# A helical minibinder against 3-dehydroquinate dehydratase

The starting design is a 68-residue minibinder that lays two helices against its target, 3-dehydroquinate dehydratase from Notoacmeibacter. Every structure and binding effect described here is computed, and none has been measured.

Target sequence: MKLAVVSSPVPGQVNAVLSNVALYLEQRSWRLAGLVQSDVDRPDRRHADMHVRVLPNGETFRISQDLGSNSRGCRLDTASLEAAVGIVTEAMSGDIDLLIVNKFGKQEAQGGGFHALIGEAVLRGIPVLTAVNNLNRAAFDDFSGGLAHELPAVEEDILGWLSKSRVGRAA

Starting binder: MEETEDEREEREKKYRKLKVLLRWAVDVFKFLSREAEKADNPDSIEKERKRFEKVMKGLIRQIDELAE

The predicted pose of the binder on its target:
């Protein structure tokens, strides 16, 4: 089964690694679908005005800013998440080499967000790369039936797995 | 024909995997049905929904064959 889950105890490391993997593969003409987080850091860091980048079109959505947030405690609000899901749903009708979902989060744990698109990709033989934190780990394990490949937040390990999982590039 | 213990274990693993895949296929079918209702141009989404209807039927057949 071509489903991998990345985890790390280091805050922010998974988002950075997945974003770097996406850039690397785009430069190598991989057809990516999904969502990666882009941080738009401000020097003062008083408010996290963060963005996600939707693949393949590169469109960005702002992550809702929490009042009083002093760190990277931002998440995509429900309306923006549903918009990103819609864009990726249409993209999945075409040829895709990899689905990247930056976070299997609370919405996915509840059967929303990217939950169905992950299942669709796997059932089509499209590799899926996602990430999960400790809070959502039990829900992810139930979803995957324990069939996911575990990866560290290390670019070389992720790219190695993707090379072995590559589907029909000449198709 | 007498099934070995290893063959039994492999069949049970396949059965459990097929059930997970069927759950996913049902979830995908339901999701695409809702997305088609929202879309301004649902043609490509409806095509994928019909594909997953066939996927569900195929998985059900495979599960039934293993249960016999």
């Amino acid at each position: 089964m071509k489903l991998a889950v990345v985890s790390s105890p280091v805050p922010g490391q998974v988002n950075a690694v997945l974003s770097n993997v996406a850039l690397y593969l785009e430069q190598r003409s991989w057809r990516l679908a999904g969502l990666v987080q882009s941080d738009v850091d401000r020097p003062d860091r008083r408010h996290a005005d963060m963005h996600v980048r939707v693949l393949p079109n590169g469109e960005t959505f702002r992550i809702s800013q929490d009042l009083g947030s002093n760190s990277r405690g931002c998440r995509l609000d429900t309306a923006s998440l549903e918009a990103a899901v819609g864009i990726v749903t249409e993209a999945m009708s075409g040829d895709i080499d990899l689905l990247i979902v930056n976070k299997f989060g609370k919405q996915e744990a509840q059967g929303g967000g990217f939950h169905a698109l992950i299942g669709e990709a796997v059932l089509r033989g499209i590799p899926v790369l996602t990430a999960v934190n400790n809070l959502n780990r039990a829900a992810f394990d139930d979803f995957s039936g324990g069939l996911a490949h575990e990866l560290p937040a290390v670019e070389e390990d992720i790219l190695g797995w993707l090379s072995k999982s590559r589907v029909g590039r000449a198709a | 024909m007498e099934e070995t213990e290893d063959e039994r274990e492999e069949r049970e693993k396949k059965y459990r995997k097929l059930k997970v895949l069927l759950r996913w296929a049902v979830d995908v079918f339901k999701f695409l049905s809702r997305e088609a209702e929202k879309a301004d141009n649902p043609d490509s989404i409806e095509k994928e929904r019909k594909r997953f209807e066939k996927v569900m039927k195929g998985l059900i057949r495979q599960i039934d064959e293993l249960a016999e």

Binder helix 1 makes most of the contacts. Its W24 rests among the target's M1, L3, G119, V122 and F143, while F31 covers the target's V85, T89, A116 and L117. Binder R23 reaches target D142 and F143, and binder D27 hydrogen bonds to target H115. On helix 2, F52 lies across the target's E120, L123 and R124, and E48 and R51 each sit near a target residue of the same charge.

Each variant adds two mutations to the running best, which at first is the starting design. Mutations are always in the binder.

## The middle of the interface

The first variant is D27→Y/E48→K. D27 holds the hydrogen bond to target H115, and E48 sits near the similarly negative target E120. Judged against the running best, the pair is predicted to confer greatly diminished binding. K48 forms a salt bridge with E120 but also approaches the positive R124, and Y27 leans on H115 without bonding to it. The new salt bridge may not repay those costs.

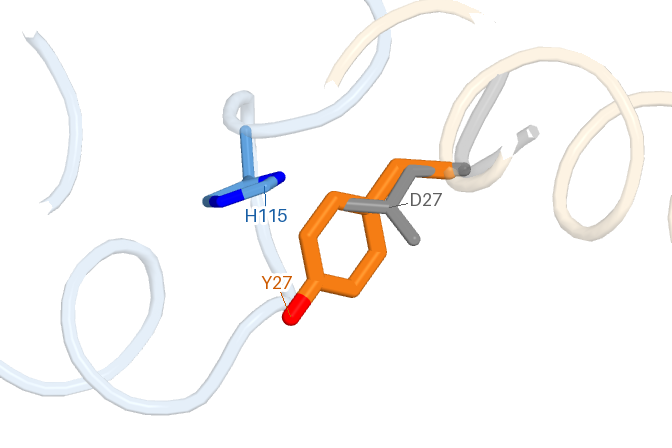
D27→Y beside target H115, with the old side chain in gray, the new one in orange and the target's residues in blue. Each close-up shows one of several predicted models, with close polar atoms joined by dashes; the description keeps to bonds found in a majority of the models.

D27→L/L32→A changes the same aspartate along with a leucine that only grazes target T89 and E120. Scoring this variant suggests much poorer binding. L27 touches H115 but has no polar group to offer it, A32 is out of reach, and binder F52 slips off E120 and L123. The missing hydrogen bond is a suspect shared with the previous variant.

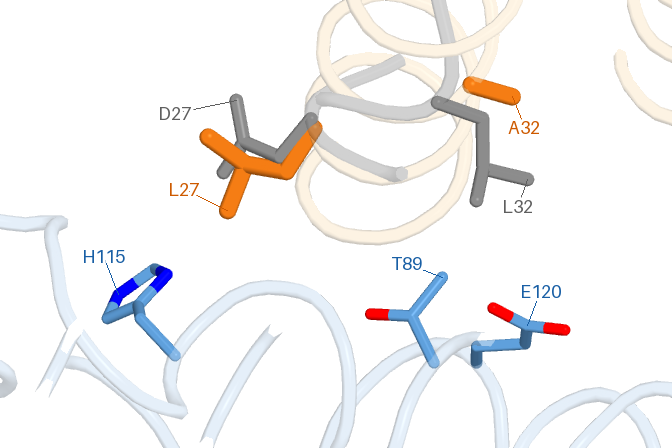
D27→L/L32→A with target T89, H115 and E120.

A25→V/F52→W enlarges an alanine that brushes target L123 and the phenylalanine spanning E120, L123 and R124. The pair seems to diminish predicted affinity sharply. The binder cannot be placed reliably on the target, so there are no new contacts to read. Crowding near L123 is one possibility.

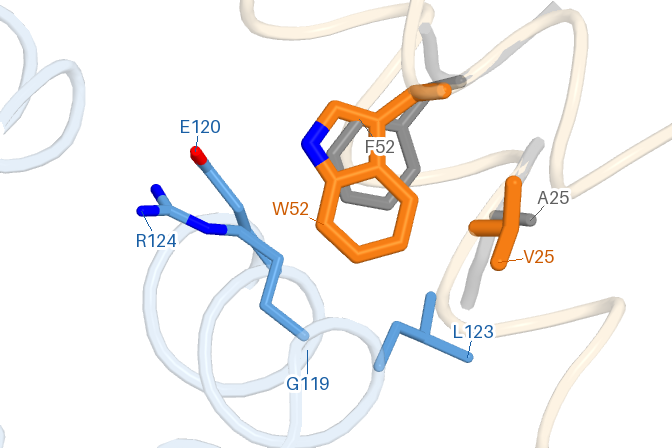
A25→V/F52→W laid onto the earlier design's pose, with target G119, E120, L123 and R124.

In R23→W/F31→Y, the arginine starts with a salt bridge to target D142 and hydrogen bonds to the backbone of D142 and F143, while F31 covers the patch around T89. Against the running best, predicted binding is greatly reduced. Y31 keeps most of that patch and hydrogen bonds to T89, but W23 finds no lasting partner and binder D27 loses its bond to H115. Giving up so many polar links probably outweighs the one gained.

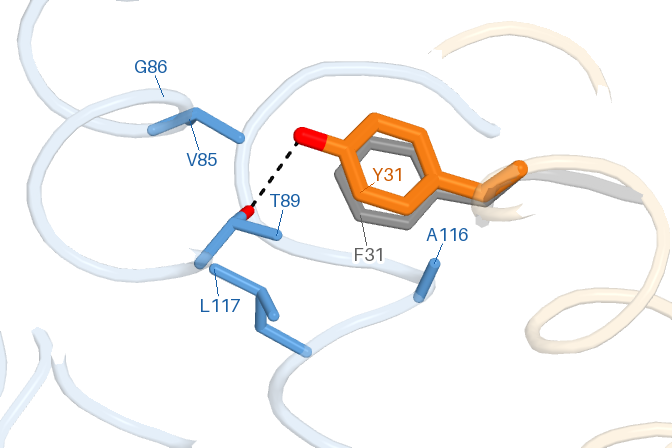
F31→Y with target V85, T89, A116 and L117.

## Helix 2 and the aromatic site on helix 1

R51→Q/L59→F replaces an arginine close to the target's own R124 and a leucine that makes no regular contact. Scoring the pair suggests better binding, and it becomes the running best.

Q51 hydrogen bonds to target E120 and the backbone of M92, and rests against S93. F59 reaches target L123. The wider fit shifts too: binder F52 leaves E120 and L123, while binder K13 and R16 engage the target's loop at G145 and L147. Relief of charge repulsion and added hydrophobic contact are both plausible reasons, and their shares cannot be separated.

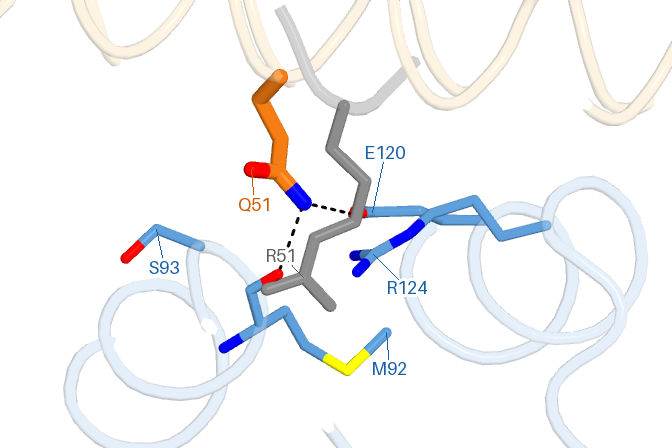
R51→Q with target M92, S93, E120 and R124, the old binder laid onto the new pose.

W24→R/V28→A returns to helix 1. W24 now touches target M1, L3, G119, V122, L123 and F143 and hydrogen bonds to the F143 backbone, while V28 sits against E120. This variant seems to weaken predicted affinity severely, and no dependable pose emerges. A flexible, charged side chain is probably a poor substitute for a ring in such nonpolar surroundings.

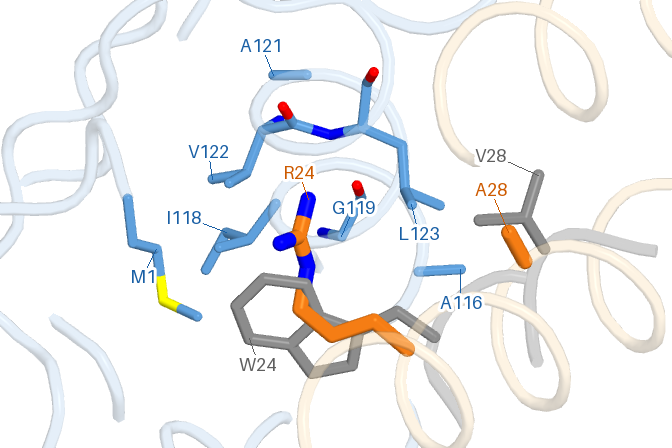
W24→R/V28→A laid onto the earlier design's pose, with target M1, G119, V122 and L123.

R16→E/Q51→K alters the arginine that holds the target's G145 backbone and touches L147, plus the glutamine linked to M92, S93 and E120. Compared with the running best, it is expected to bind far more weakly. E16 lets go of the loop, as an acid cannot donate hydrogen bonds the way arginine does. K51 bonds to S93 and the T89 backbone in place of M92 and E120, and it restores a positive charge in the region of R124. Either change could be responsible.

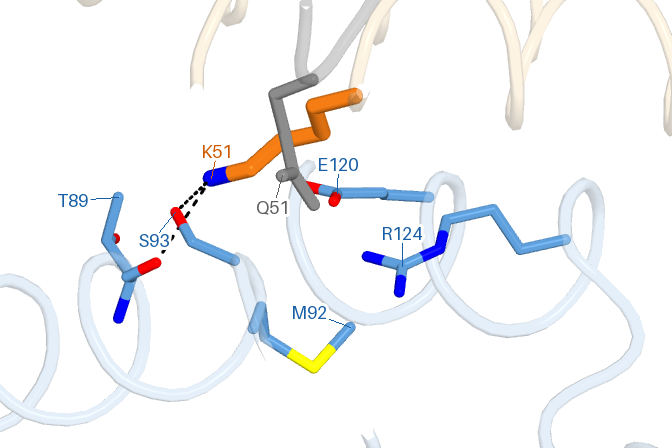
Q51→K with target T89, M92, S93, E120 and R124.

W24→R/K30→A pairs the same replacement of the tryptophan with a change to a lysine that has no consistent target partner. Scoring again suggests much poorer binding, with no trustworthy placement of the binder. Two different companions with the same result point toward R24 as the likely cause.

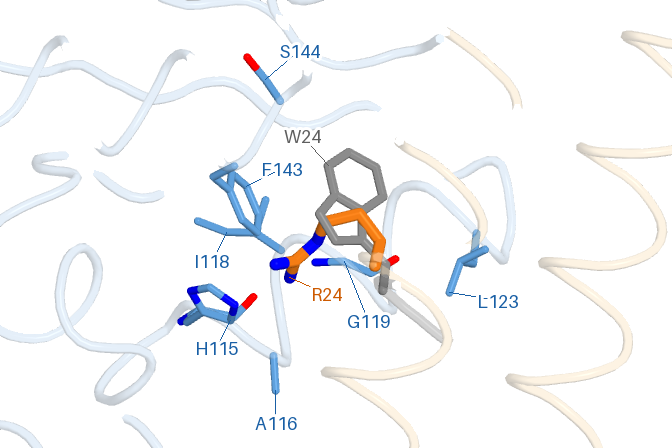
W24→R laid onto the earlier design's pose, with target H115, G119, L123 and F143.

W24→Y/F31→H changes the tryptophan in its nonpolar site and the phenylalanine lying over target V85, T89 and A116. The pair seems to enhance predicted affinity, so it is carried forward as the running best.

Y24 gives up M1 and L3 but keeps G119, V122, L123 and F143, including the backbone hydrogen bond. H31 stays against A116 and hydrogen bonds to T89. A smaller aromatic ring appears sufficient at 24, and histidine may suit the threonine's polar hydroxyl. Y31 also bonded to T89, however, so that bond alone does not ensure a gain, and neither mutation can be credited separately.

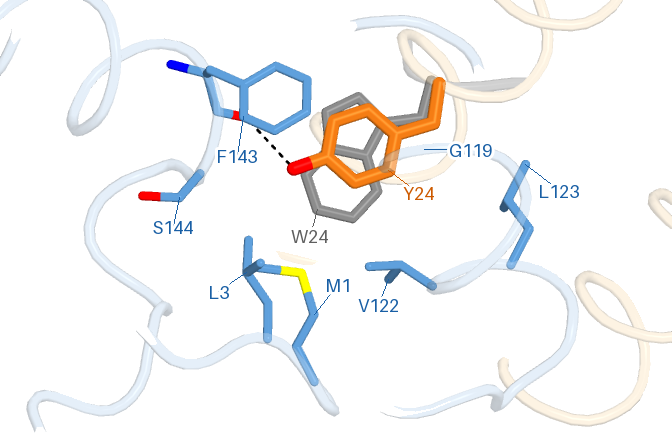
W24→Y with target M1, L3, G119, V122, L123 and F143.

Y24→V/V28→Q swaps out that tyrosine, with its hold on target G119, V122, L123 and F143, and the valine against E120. Judged against the running best, modelled binding is greatly diminished. V24 reaches only G119 and L123. Q28 spreads over G119, E120 and L123 and bonds to the A116 backbone, but binder R16 and D27 lose their hydrogen bonds. Valine is probably too short to do the work of a ring.

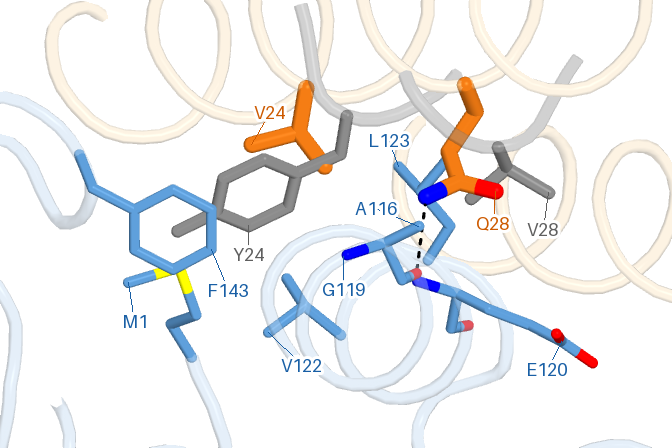
Y24→V/V28→Q with target A116, G119, E120, V122, L123 and F143.

## Around L123 and the flanking loops

L21→H/V55→E changes two nonpolar residues that touch target L123, with V55 also meeting E120 and R124. Scoring the variant suggests much poorer binding. H21 stays against L123, but E55 only skims it, and the salt bridge between binder K47 and target E90 disappears. A carboxylate is likely unwelcome between a leucine and another glutamate.

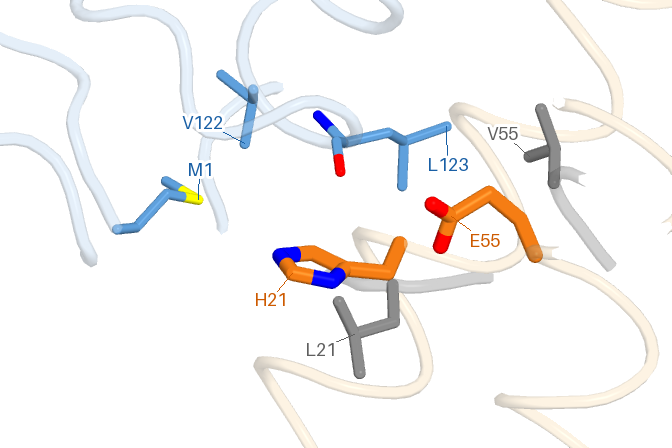
L21→H/V55→E with target M1, V122 and L123, the old binder laid onto the new pose.

R16→A/K47→E replaces the arginine bonded to the target's G145 backbone and the lysine paired with E90. Predicted affinity seems to fall steeply. A16 touches L147 but cannot make the side-chain hydrogen bond, E47 has no partner, and binder Q51 loses its bond to M92. Removing a polar link from each helix plausibly loosens the whole fit.

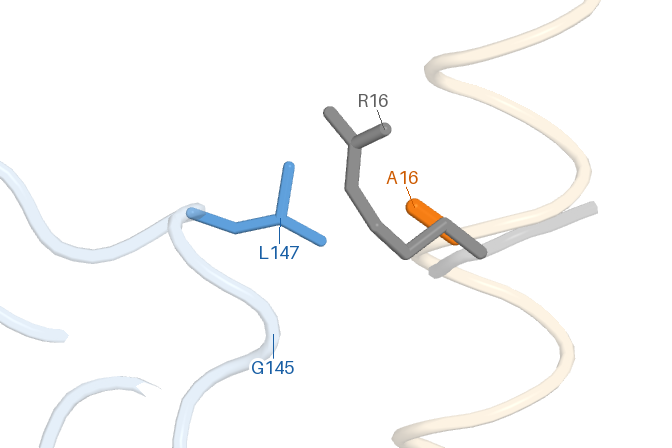
R16→A with target G145 and L147.

In L18→V/K54→M, the leucine has no regular target contact, while the lysine bonds to the backbone of target S93 and lies against the like-charged R124. Relative to the running best, the pair is predicted to bind much less well. V18 remains clear of the target, and M54 touches S93 and R124 without the hydrogen bond. Binder Q51 trades M92 for T89, and F59 loses a backbone bond to L123. K54's bond may be worth more than its repulsion costs, though V18 could also disturb the binder's own packing.

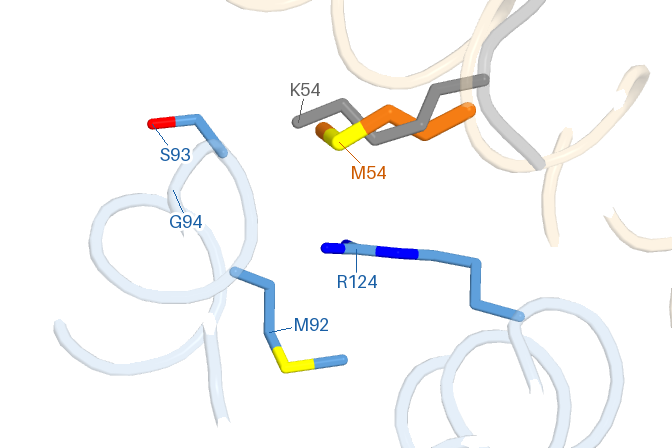
K54→M with target M92, S93, G94 and R124.

V28→T/R61→F alters the valine against target E120 and an arginine with no stable contact. Scoring suggests poorer binding, by a plain rather than a large margin. T28 keeps its place and hydrogen bonds to the E120 backbone, while F61 finds nothing to touch. Binder D27 loses H115 altogether and binder E35 approaches the like-charged target E82, which may outweigh the new bond.

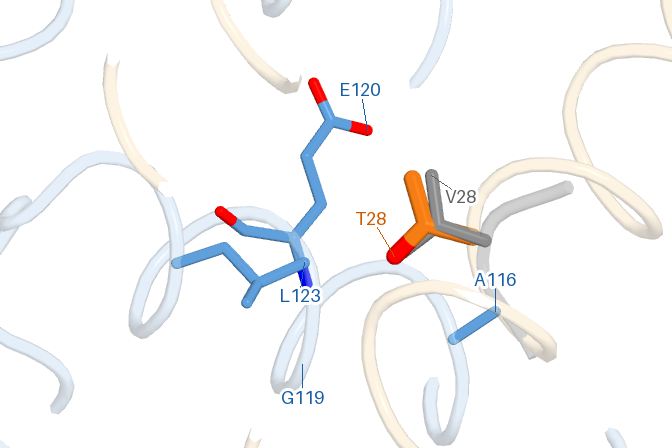
V28→T with target A116, G119, E120 and L123.

R16→K/L21→T keeps a positive charge on the residue that holds target G145 and shortens the leucine touching L123. It seems to diminish predicted affinity greatly, and the binder's position becomes too uncertain for contacts to explain why. Preserving the charge at 16 is not enough in this pairing.

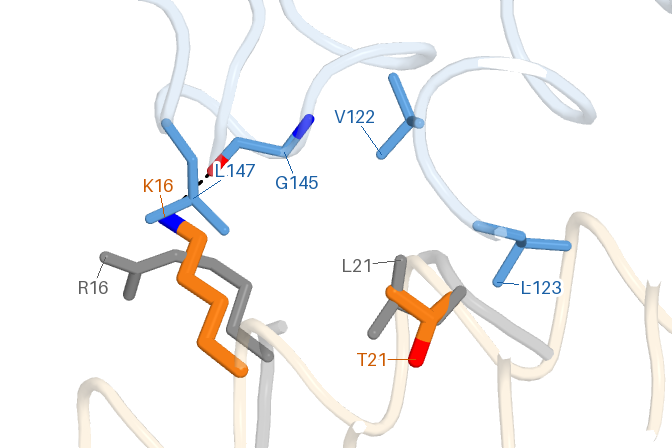
R16→K/L21→T with target V122, L123, G145 and L147.

V28→A/N41→S trims the valine beside target E120 and changes a binder loop residue that stays clear of the target. Judged against the running best, the pair confers diminished predicted binding. A28 merely brushes L123, and S41 makes no lasting contact. The binder's D27 and H31 lose their hydrogen bonds to H115 and T89, suggesting that valine helps seat this stretch of helix.

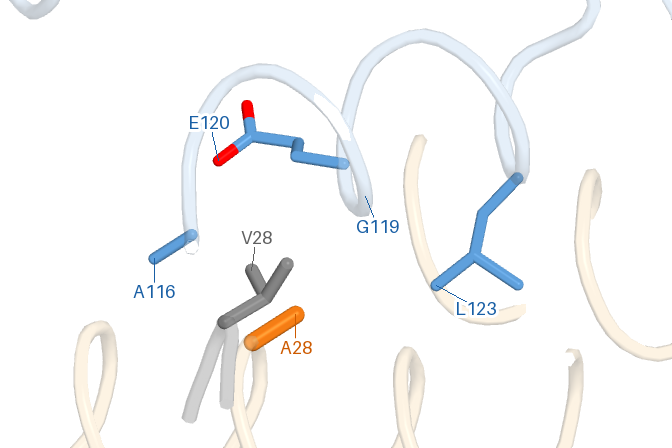
V28→A with target A116, G119, E120 and L123.

D27→N/Q62→N makes two conservative changes, to the aspartate bonded to target H115 and the glutamine bonded to the backbone of V122 and L123. Scoring suggests much poorer binding. N27 touches H115 without the hydrogen bond, and the shorter N62 reaches only L123. Binder R23 gains a salt bridge with D142, but V55 leaves L123 and R124. Charge at 27 and reach at 62 may both matter.

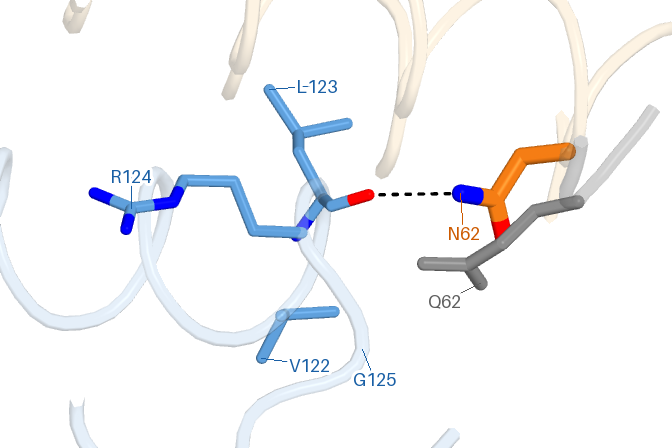
Q62→N with target V122, L123, R124 and G125.

## What the target wants

The best design overall carries R51→Q/L59→F and W24→Y/F31→H. It is predicted to bind far better than the start, and its interface is modelled with confidence.

Final binder: MEETEDEREEREKKYRKLKVLLRYAVDVFKHLSREAEKADNPDSIEKERKQFEKVMKGFIRQIDELAE

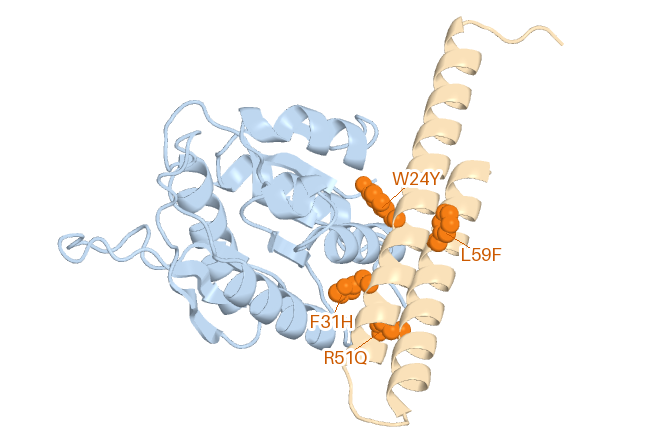
The whole final complex, with the target in pale blue, the binder in pale orange and the side chains that differ from the start as orange spheres.

Because the mutations came in pairs, the preferences at single positions are inferences. The predictions favor a nonpolar center, with an aromatic ring at binder position 24 against target G119, V122, L123 and F143. Tyrosine serves there in the best design. Around it, binder L21, V55 and F59 enclose target L123, and V28 sits against E120.

Around that center, the predictions favor specific polar partners. On helix 1, these are R16 for the target's G145 backbone, R23 for the D142 and F143 backbone, D27 for H115 and H31 for T89. On helix 2, they are K47 for target E90, a neutral Q51 for M92 and E120, K54 for the S93 backbone and Q62 for the V122 and L123 backbone.

The predictions disfavor arginine or valine at 24, an acid at 55, a positive charge at 51, polar replacements for L21, and added bulk at 25 and 52 together. Every variant that replaces R16, D27 or V28 also scores worse, even with a close chemical relative. A new salt bridge or hydrogen bond is best weighed against the existing contacts lost in making it.